User: The target is a sulfurtransferase TusA family protein from Succinivibrionaceae.

Target sequence: MNKDIDTVGLRCPEPLMVVRREMRNLSNGDTLTVKADDPSTDRDFELLCIHMGYKMLKKDLKGPVLSFVMQK

Starting antibody Fv, numbered sequentially along each chain: VH: EVQLVQSGAEVKKPGSSVKVSCKASGGTSSNYVVSWVRQAPGQGLEWMGVISRVTGLTNYAQKFQGRVTITADESTSTAYMELSSLRSEDTAVYYCARGKGTGSALHYWGQGTLVTVSS VL: NFMLTQPHSVSESPGKTVTISCTRSSGSIEDIDVQWYQQRPGSAPTTVIYEDNKRPSGVPDRFSGSIDSSSNSASLTISGLKTEDEADYYCQSQDFSTLTIVFGGGTKLTVL

A model of the two together, with the target as the first chain:
Amino acid sequence: MNKDIDTVGLRCPEPLMVVRREMRNLSNGDTLTVKADDPSTDRDFELLCIHMGYKMLKKDLKGPVLSFVMQK
Amino acid sequence: EVQLVQSGAEVKKPGSSVKVSCKASGGTSSNYVVSWVRQAPGQGLEWMGVISRVTGLTNYAQKFQGRVTITADESTSTAYMELSSLRSEDTAVYYCARGKGTGSALHYWGQGTLVTVSS
Amino acid sequence: NFMLTQPHSVSESPGKTVTISCTRSSGSIEDIDVQWYQQRPGSAPTTVIYEDNKRPSGVPDRFSGSIDSSSNSASLTISGLKTEDEADYYCQSQDFSTLTIVFGGGTKLTVL
Repeated sequence: MNKDIDTVGLRCPEPLMVVRREMRNLSNGDTLTVKADDPSTDRDFELLCIHMGYKMLKKDLKGPVLSFVMQK
Repeated sequence: EVQLVQSGAEVKKPGSSVKVSCKASGGTSSNYVVSWVRQAPGQGLEWMGVISRVTGLTNYAQKFQGRVTITADESTSTAYMELSSLRSEDTAVYYCARGKGTGSALHYWGQGTLVTVSS
Repeated sequence: NFMLTQPHSVSESPGKTVTISCTRSSGSIEDIDVQWYQQRPGSAPTTVIYEDNKRPSGVPDRFSGSIDSSSNSASLTISGLKTEDEADYYCQSQDFSTLTIVFGGGTKLTVL
């Protein structure tokens, strides 16, 4: 199962808090697709995956809106 | 099973640096993160920082920012923690720790390395 | 950023049940995952509970973890206390605002 969320306009730490909360509600193997425009989210979402054992499946860092796909 | 073996005890003077090693052996864990945690005598556990062995990405506790450097050598399966500008309050046992598979727990711990800072 | 607060010490008799609390100072306990570690004197910590209430293989089922949202705390409960349970216990979680790891101050459990 995949869920899409939009964190455009949010700034650190708000995108992290939203993503962490959504991931906690997912089942193992589910994916979360996230849009963001805070440049810190690339590093922050990688660290979140590291700390929580999520997998970063895809990143698109081109343009002002960043896109990430993470799996629980 | 992953085993973490750390370098031996060290005695250091104030103002110097120490570099502690943590070699991993065994295991097939996909968890590629190494944390460093210290414990002063009679005190609690204090997290210092983390490194990803895959990306080299690090993050440090604010208290140690500027004094700690965590590195990893993939060819030897060894992580390092270097603490500079040592003070007497840096006397502690320093642990490396790693997760197991997915999840956030620090399941594997090294045996600890005592670093004594005295003049 | 937040702190995790534990009682300094607890004690109870063999065969009885003890509960060690871990209270989050700011923000909701429901937003984090809580781990519990046991540390015997002279030894490295070992995990007894992870992700609030899960036990690693080899940890007896008399160790359990729980979350209480009303008190904003996590708890480690040890039933059927044995003298070998005498140790220091630490709760731990992540501070997602700083992407750091937070430990509680530790609780010394005495089994009398």

Model: All structures and outcomes here are computed predictions, untested by experiment.

User: If we make heavy-chain Thr102Ser and light-chain Phe96Leu, do we lose affinity?

Model: No, we are predicted to gain it, and both enter the working design. Light-chain Leu96 keeps the phenylalanine's contact with target Arg20 but trades Leu48 and Met52 for Met17. Heavy-chain Ser102 hydrogen-bonds to target Asn28, whereas threonine only grazes Gly53. Either substitution could account for the gain.

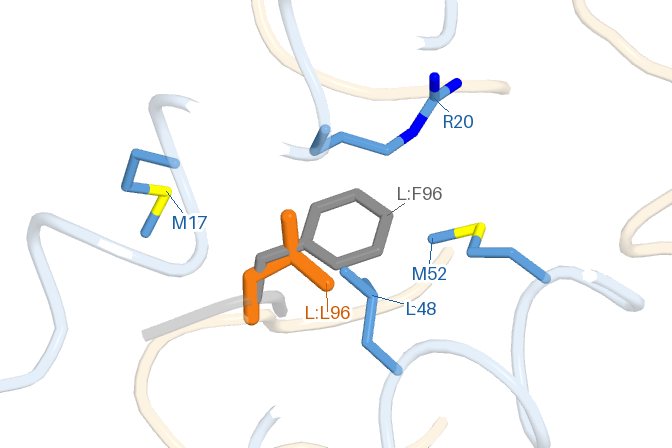
Light-chain Phe96Leu near target Met17, Arg20, Leu48 and Met52, with the old side chain gray, the new one orange and the target blue. These views use one predicted model apiece and draw its polar contacts as dashes; some don't hold up in repeat predictions, and the text doesn't count them.

User: I'm curious whether heavy-chain Ser52Tyr leaves the target bound more firmly than the working design does.

Model: No, far less firmly in the prediction, so serine stays. This CDR-H2 serine rests against target Ile50, and the tyrosine candidate cannot be placed reliably. The ring is probably too large for the space.

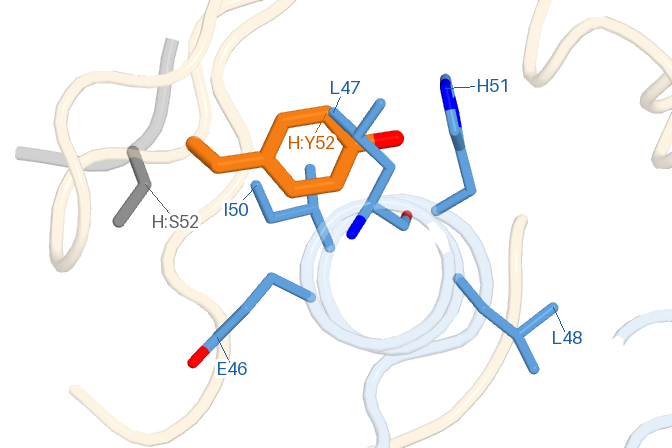
Heavy-chain Ser52Tyr, overlaid on the working design's pose, near target Leu47, Ile50 and His51.

User: Verdict on heavy-chain Ser104Asn?

Model: Detrimental to predicted binding, so it is dropped. Either residue at this CDR-H3 position touches target Met52, but with asparagine, light-chain Gln94 loses its own contact with that methionine. The larger polar group may disturb packing there.

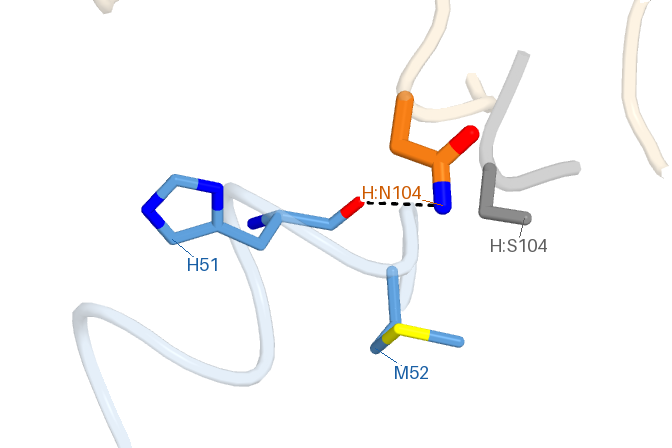
Heavy-chain Ser104Asn beside target His51 and Met52.

User: Does heavy-chain Ser102Pro render the binder less effective at binding the target?

Model: No; it is modelled as about equally effective, and serine is retained. Proline replaces a hydrogen bond to target Asn28 with simple packing, suggesting that this CDR-H3 bond matters little.

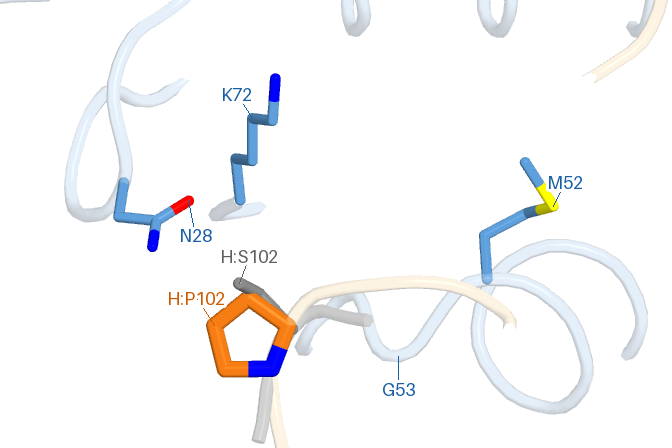
Heavy-chain Ser102Pro with target Asn28, Met52, Gly53 and Lys72.

User: How does the light-chain Gln94Leu candidate stack up against the working design on binding?

Model: Far ahead of it in the predictions, and it becomes the working design. Like glutamine, this CDR-L3 leucine lies against target His51 and Met52, but a nonpolar side chain probably suits that patch better than an amide needing hydrogen-bond partners. Nearby, light-chain Ser97 and Leu99 pick up target Pro13 and Leu48, respectively. Heavy-chain Val50 shifts from target Ile50 to His51, while heavy-chain Ser104 eases off target Met52.

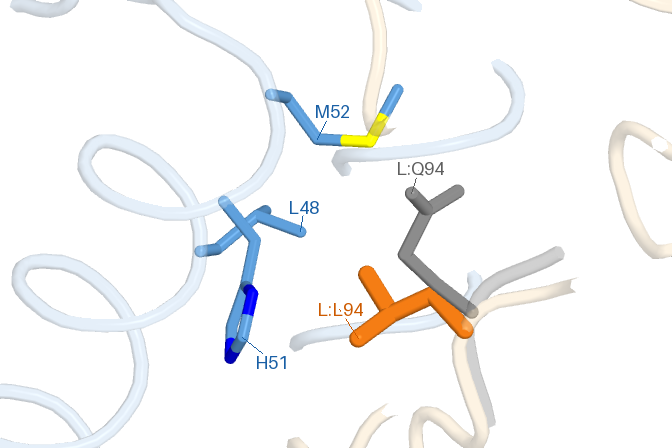
Light-chain Gln94Leu with target Leu48, His51 and Met52.

User: I would like to know how heavy-chain Leu57Phe compares with the working design in affinity.

Model: It is predicted to fall far short, so leucine stays. The CDR-H2 leucine fits against Glu46, Leu47 and Ile50 on a target helix, and phenylalanine keeps only the last two. That loss alone hardly explains so large a drop, though a rigid ring may fit the helix poorly.

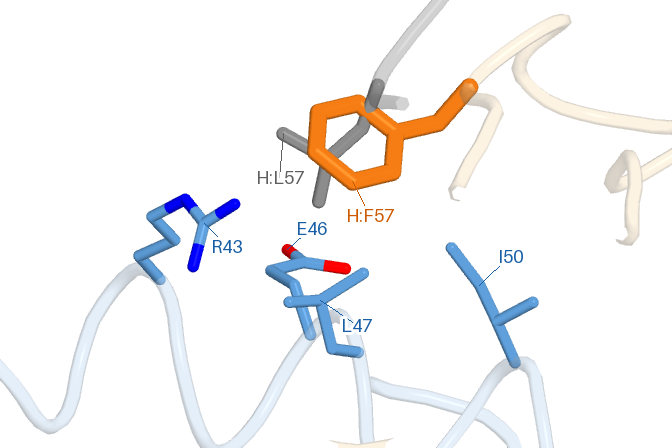
Heavy-chain Leu57Phe beside target Arg43, Glu46, Leu47 and Ile50.

User: If we make heavy-chain Val33Gly, do we lose affinity?

Model: No, computed affinity rises, and glycine is carried forward. Valine's packing against target Ile50 gives way to a hydrogen bond between the two backbones. Removing the side chain plausibly lets CDR-H1 settle closer: heavy-chain Asn31 now bonds to the backbone of target Tyr54, and heavy-chain Tyr32 meets target His51. In exchange, heavy-chain Leu57 loses target Ile50 and light-chain Leu94 loses target Met52.

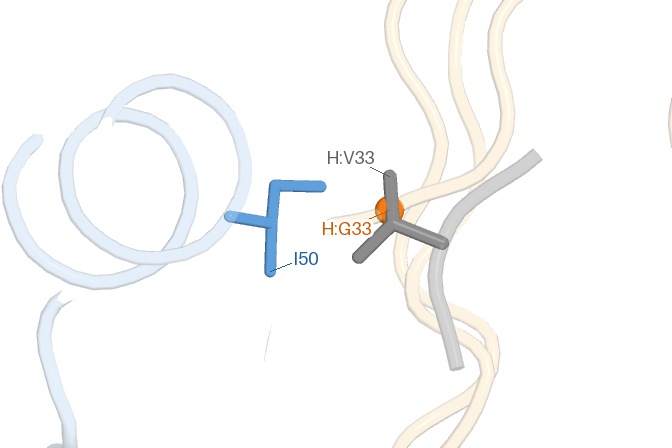
Heavy-chain Val33Gly next to target Ile50.

User: Does light-chain Asp52Tyr leave the target bound more firmly?

Model: No, about as firmly by prediction, and aspartate remains. Its salt bridge from CDR-L2 to target Arg24 becomes a glancing contact. Light-chain Lys54 also no longer sits near that arginine, so reduced repulsion may offset the loss.

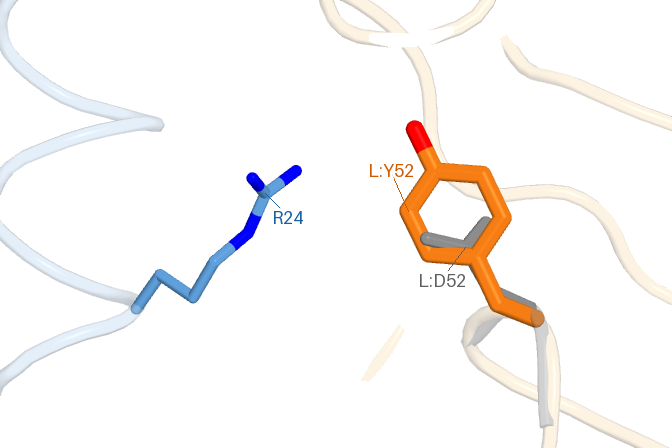
Light-chain Asp52Tyr next to target Arg24.

User: Verdict on heavy-chain Ser104Tyr together with light-chain Asp33Gln?

Model: Detrimental to modelled binding, so neither is kept. Heavy-chain Tyr104 presses on target Met52, which serine only brushes. In CDR-L1, light-chain Gln33 still touches target Arg24 but lacks aspartate's salt bridges to Arg20 and Arg24. Lost charge pairing is a likely cause, although the tyrosine's bulk could contribute.

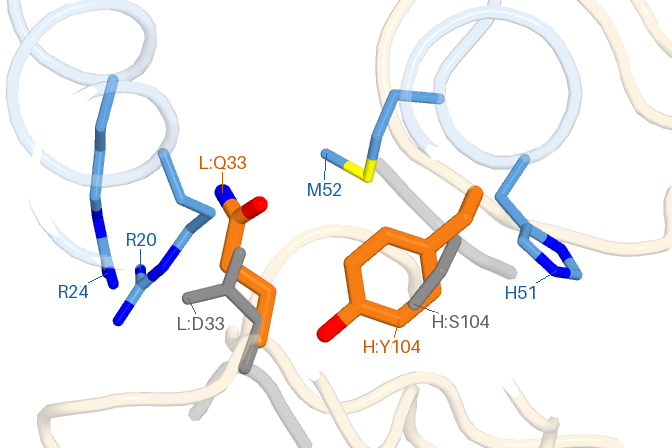
Light-chain Asp33Gln and heavy-chain Ser104Tyr with target Arg20, Arg24, His51 and Met52.

User: Do heavy-chain Tyr32Ser and light-chain Ile101His make the binder less effective?

Model: No; expected binding is much the same, and neither is adopted. Heavy-chain Tyr32 covers target His51, Met52 and Gly53 and bonds to the Met52 backbone, whereas serine scarcely reaches the surface. Light-chain His101 hydrogen-bonds to target His51 in place of isoleucine's packing. The effects may cancel, or both may be small.

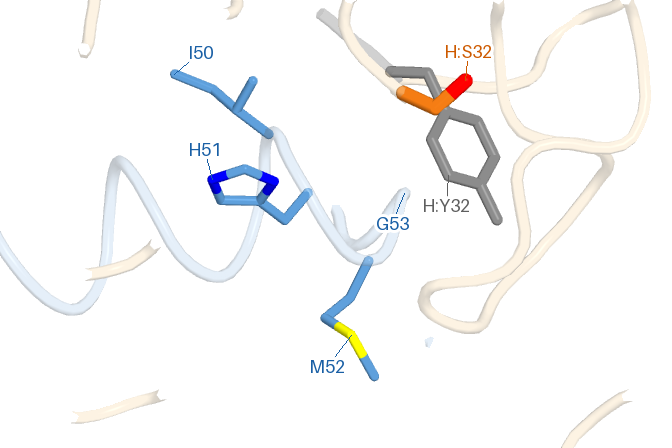
Heavy-chain Tyr32Ser with target Ile50, His51, Met52 and Gly53.

User: How does heavy-chain Ser52Gly stack up against the working design?

Model: Roughly level on predicted binding, so serine stays. Glycine largely gives up target Ile50, which heavy-chain Leu57 regains, and heavy-chain Asn31 loses its bond to target Tyr54. Taken with the tyrosine candidate, this suggests that smallness matters more here than the hydroxyl.

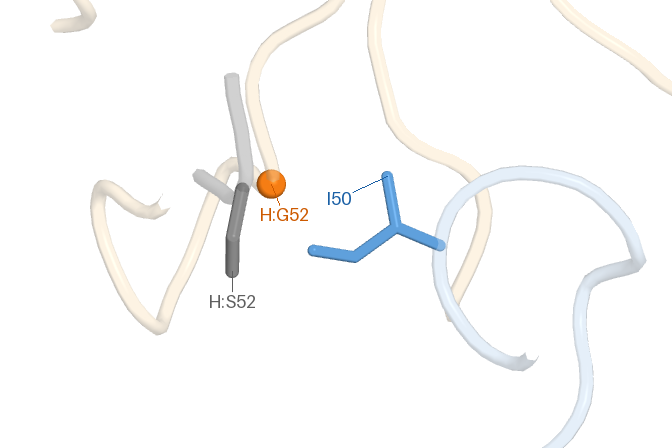
Heavy-chain Ser52Gly beside target Ile50.

User: How does the heavy-chain Gly103Asn candidate compare in affinity?

Model: Its computed affinity closely matches the working design's, and it is set aside. Glycine skims target His51 and Met52, while asparagine makes a backbone-to-backbone hydrogen bond with Met52. Heavy-chain Asn31 loses packing against target Tyr54, which may balance that gain.

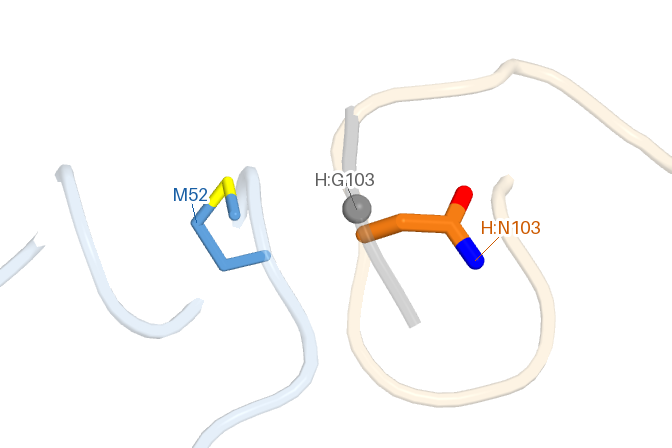
Heavy-chain Gly103Asn beside target Met52.

User: If we make heavy-chain Tyr32Phe and Leu57Ile, do we lose affinity?

Model: No, predicted affinity is kept, though neither is carried forward. Heavy-chain Phe32 preserves the ring's contacts with target His51, Met52 and Gly53, without the hydrogen bond. Heavy-chain Ile57 holds target Glu46 and Leu47 but releases Arg43. Similar size and shape seem sufficient for this pair.

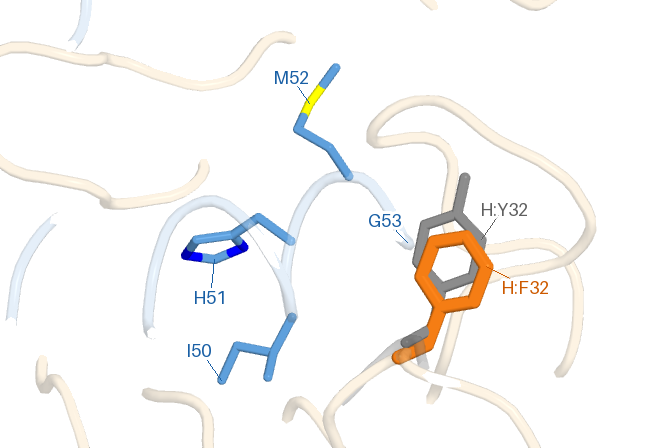
Heavy-chain Tyr32Phe with target Ile50, His51, Met52 and Gly53.

User: I'm curious whether heavy-chain Ser102Met with light-chain Asp31Val holds the target more firmly.

Model: No, about as firmly as modelled, so the working design stands. Heavy-chain Ser102 only grazes target Met52, and methionine finds no lasting partner. Light-chain Val31 keeps target Met17 but loses the backbone hydrogen bond to Arg20. At target Arg24, both the salt bridge from light-chain Asp52 and the nearby like charge of light-chain Lys54 disappear, perhaps offsetting each other.

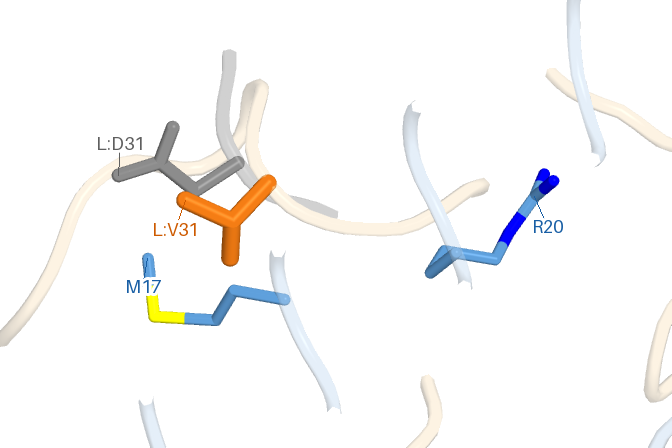
Light-chain Asp31Val with target Met17 and Arg20.

User: Verdict on heavy-chain His107Phe plus light-chain Ile32Ser?

Model: Neutral for predicted binding, and neither is retained. Heavy-chain position 107 makes no stable target contact with either residue, and light-chain position 32 only brushes target Arg20 before and after. Both appear peripheral.

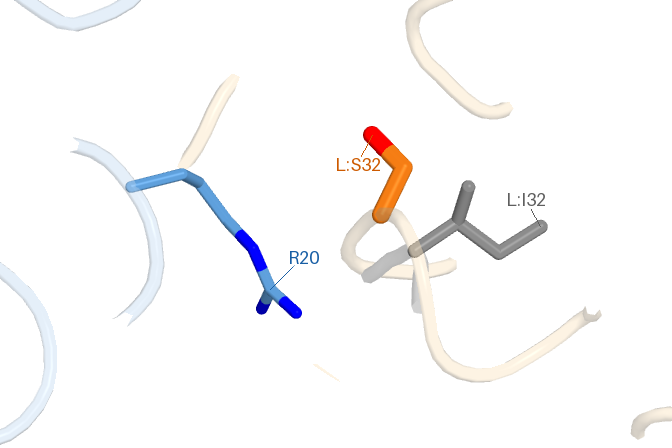
Light-chain Ile32Ser near target Arg20.

User: Do heavy-chain Gly103Ala and light-chain Leu99Val render the binder less effective?

Model: No; it is predicted to be about equally effective, and the working design is unchanged. Heavy-chain Ala103, like glycine, hardly touches target His51 and Met52. Light-chain Val99 keeps target Leu47 and the backbone hydrogen bond to His51, but loses Leu16, Asp44 and Leu48. The contacts do not explain why that costs so little.

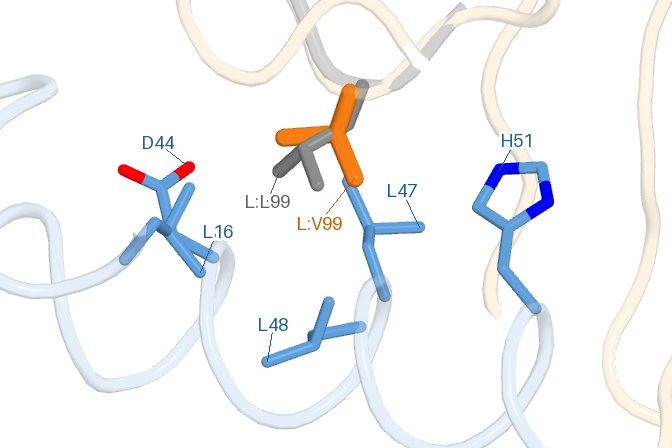
Light-chain Leu99Val among target Leu16, Asp44, Leu47, Leu48 and His51.

User: Which design is best overall?

Model: The one carrying heavy-chain Val33Gly and Thr102Ser with light-chain Gln94Leu and Phe96Leu. It is predicted to bind far better than the start, with a confidently modelled interface.

Its sequence: VH: EVQLVQSGAEVKKPGSSVKVSCKASGGTSSNYGVSWVRQAPGQGLEWMGVISRVTGLTNYAQKFQGRVTITADESTSTAYMELSSLRSEDTAVYYCARGKGSGSALHYWGQGTLVTVSS VL: NFMLTQPHSVSESPGKTVTISCTRSSGSIEDIDVQWYQQRPGSAPTTVIYEDNKRPSGVPDRFSGSIDSSSNSASLTISGLKTEDEADYYCQSLDLSTLTIVFGGGTKLTVL

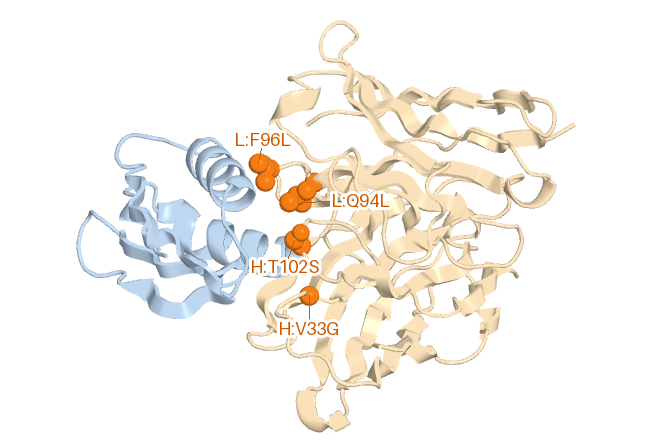
The whole final complex, with the target pale blue, the binder pale orange and side chains that differ from the start as orange spheres.

User: What does this target want from a binder?

Model: The predictions favor compact, mostly nonpolar packing along the target helix from Arg43 to Met52. That means leucine at light-chain 94 against target His51, leucine or isoleucine at heavy-chain 57 against target Leu47, and small residues facing target Ile50: glycine at heavy-chain 33, and serine or glycine at heavy-chain 52. Light-chain Leu96 and Leu99 extend the packing toward target Leu16, though the benefit of Leu96 is never isolated.

Target Arg20 and Arg24 appear to want an acidic partner, most plausibly light-chain Asp33, while light-chain Asp52 is replaceable. Heavy-chain 102 and 103 tolerate varied side chains. The predictions argue against aromatic rings at heavy-chain 52 and 57, glutamine at light-chain 94 and asparagine at heavy-chain 104, and against combining tyrosine at heavy-chain 104 with loss of the charge at light-chain 33.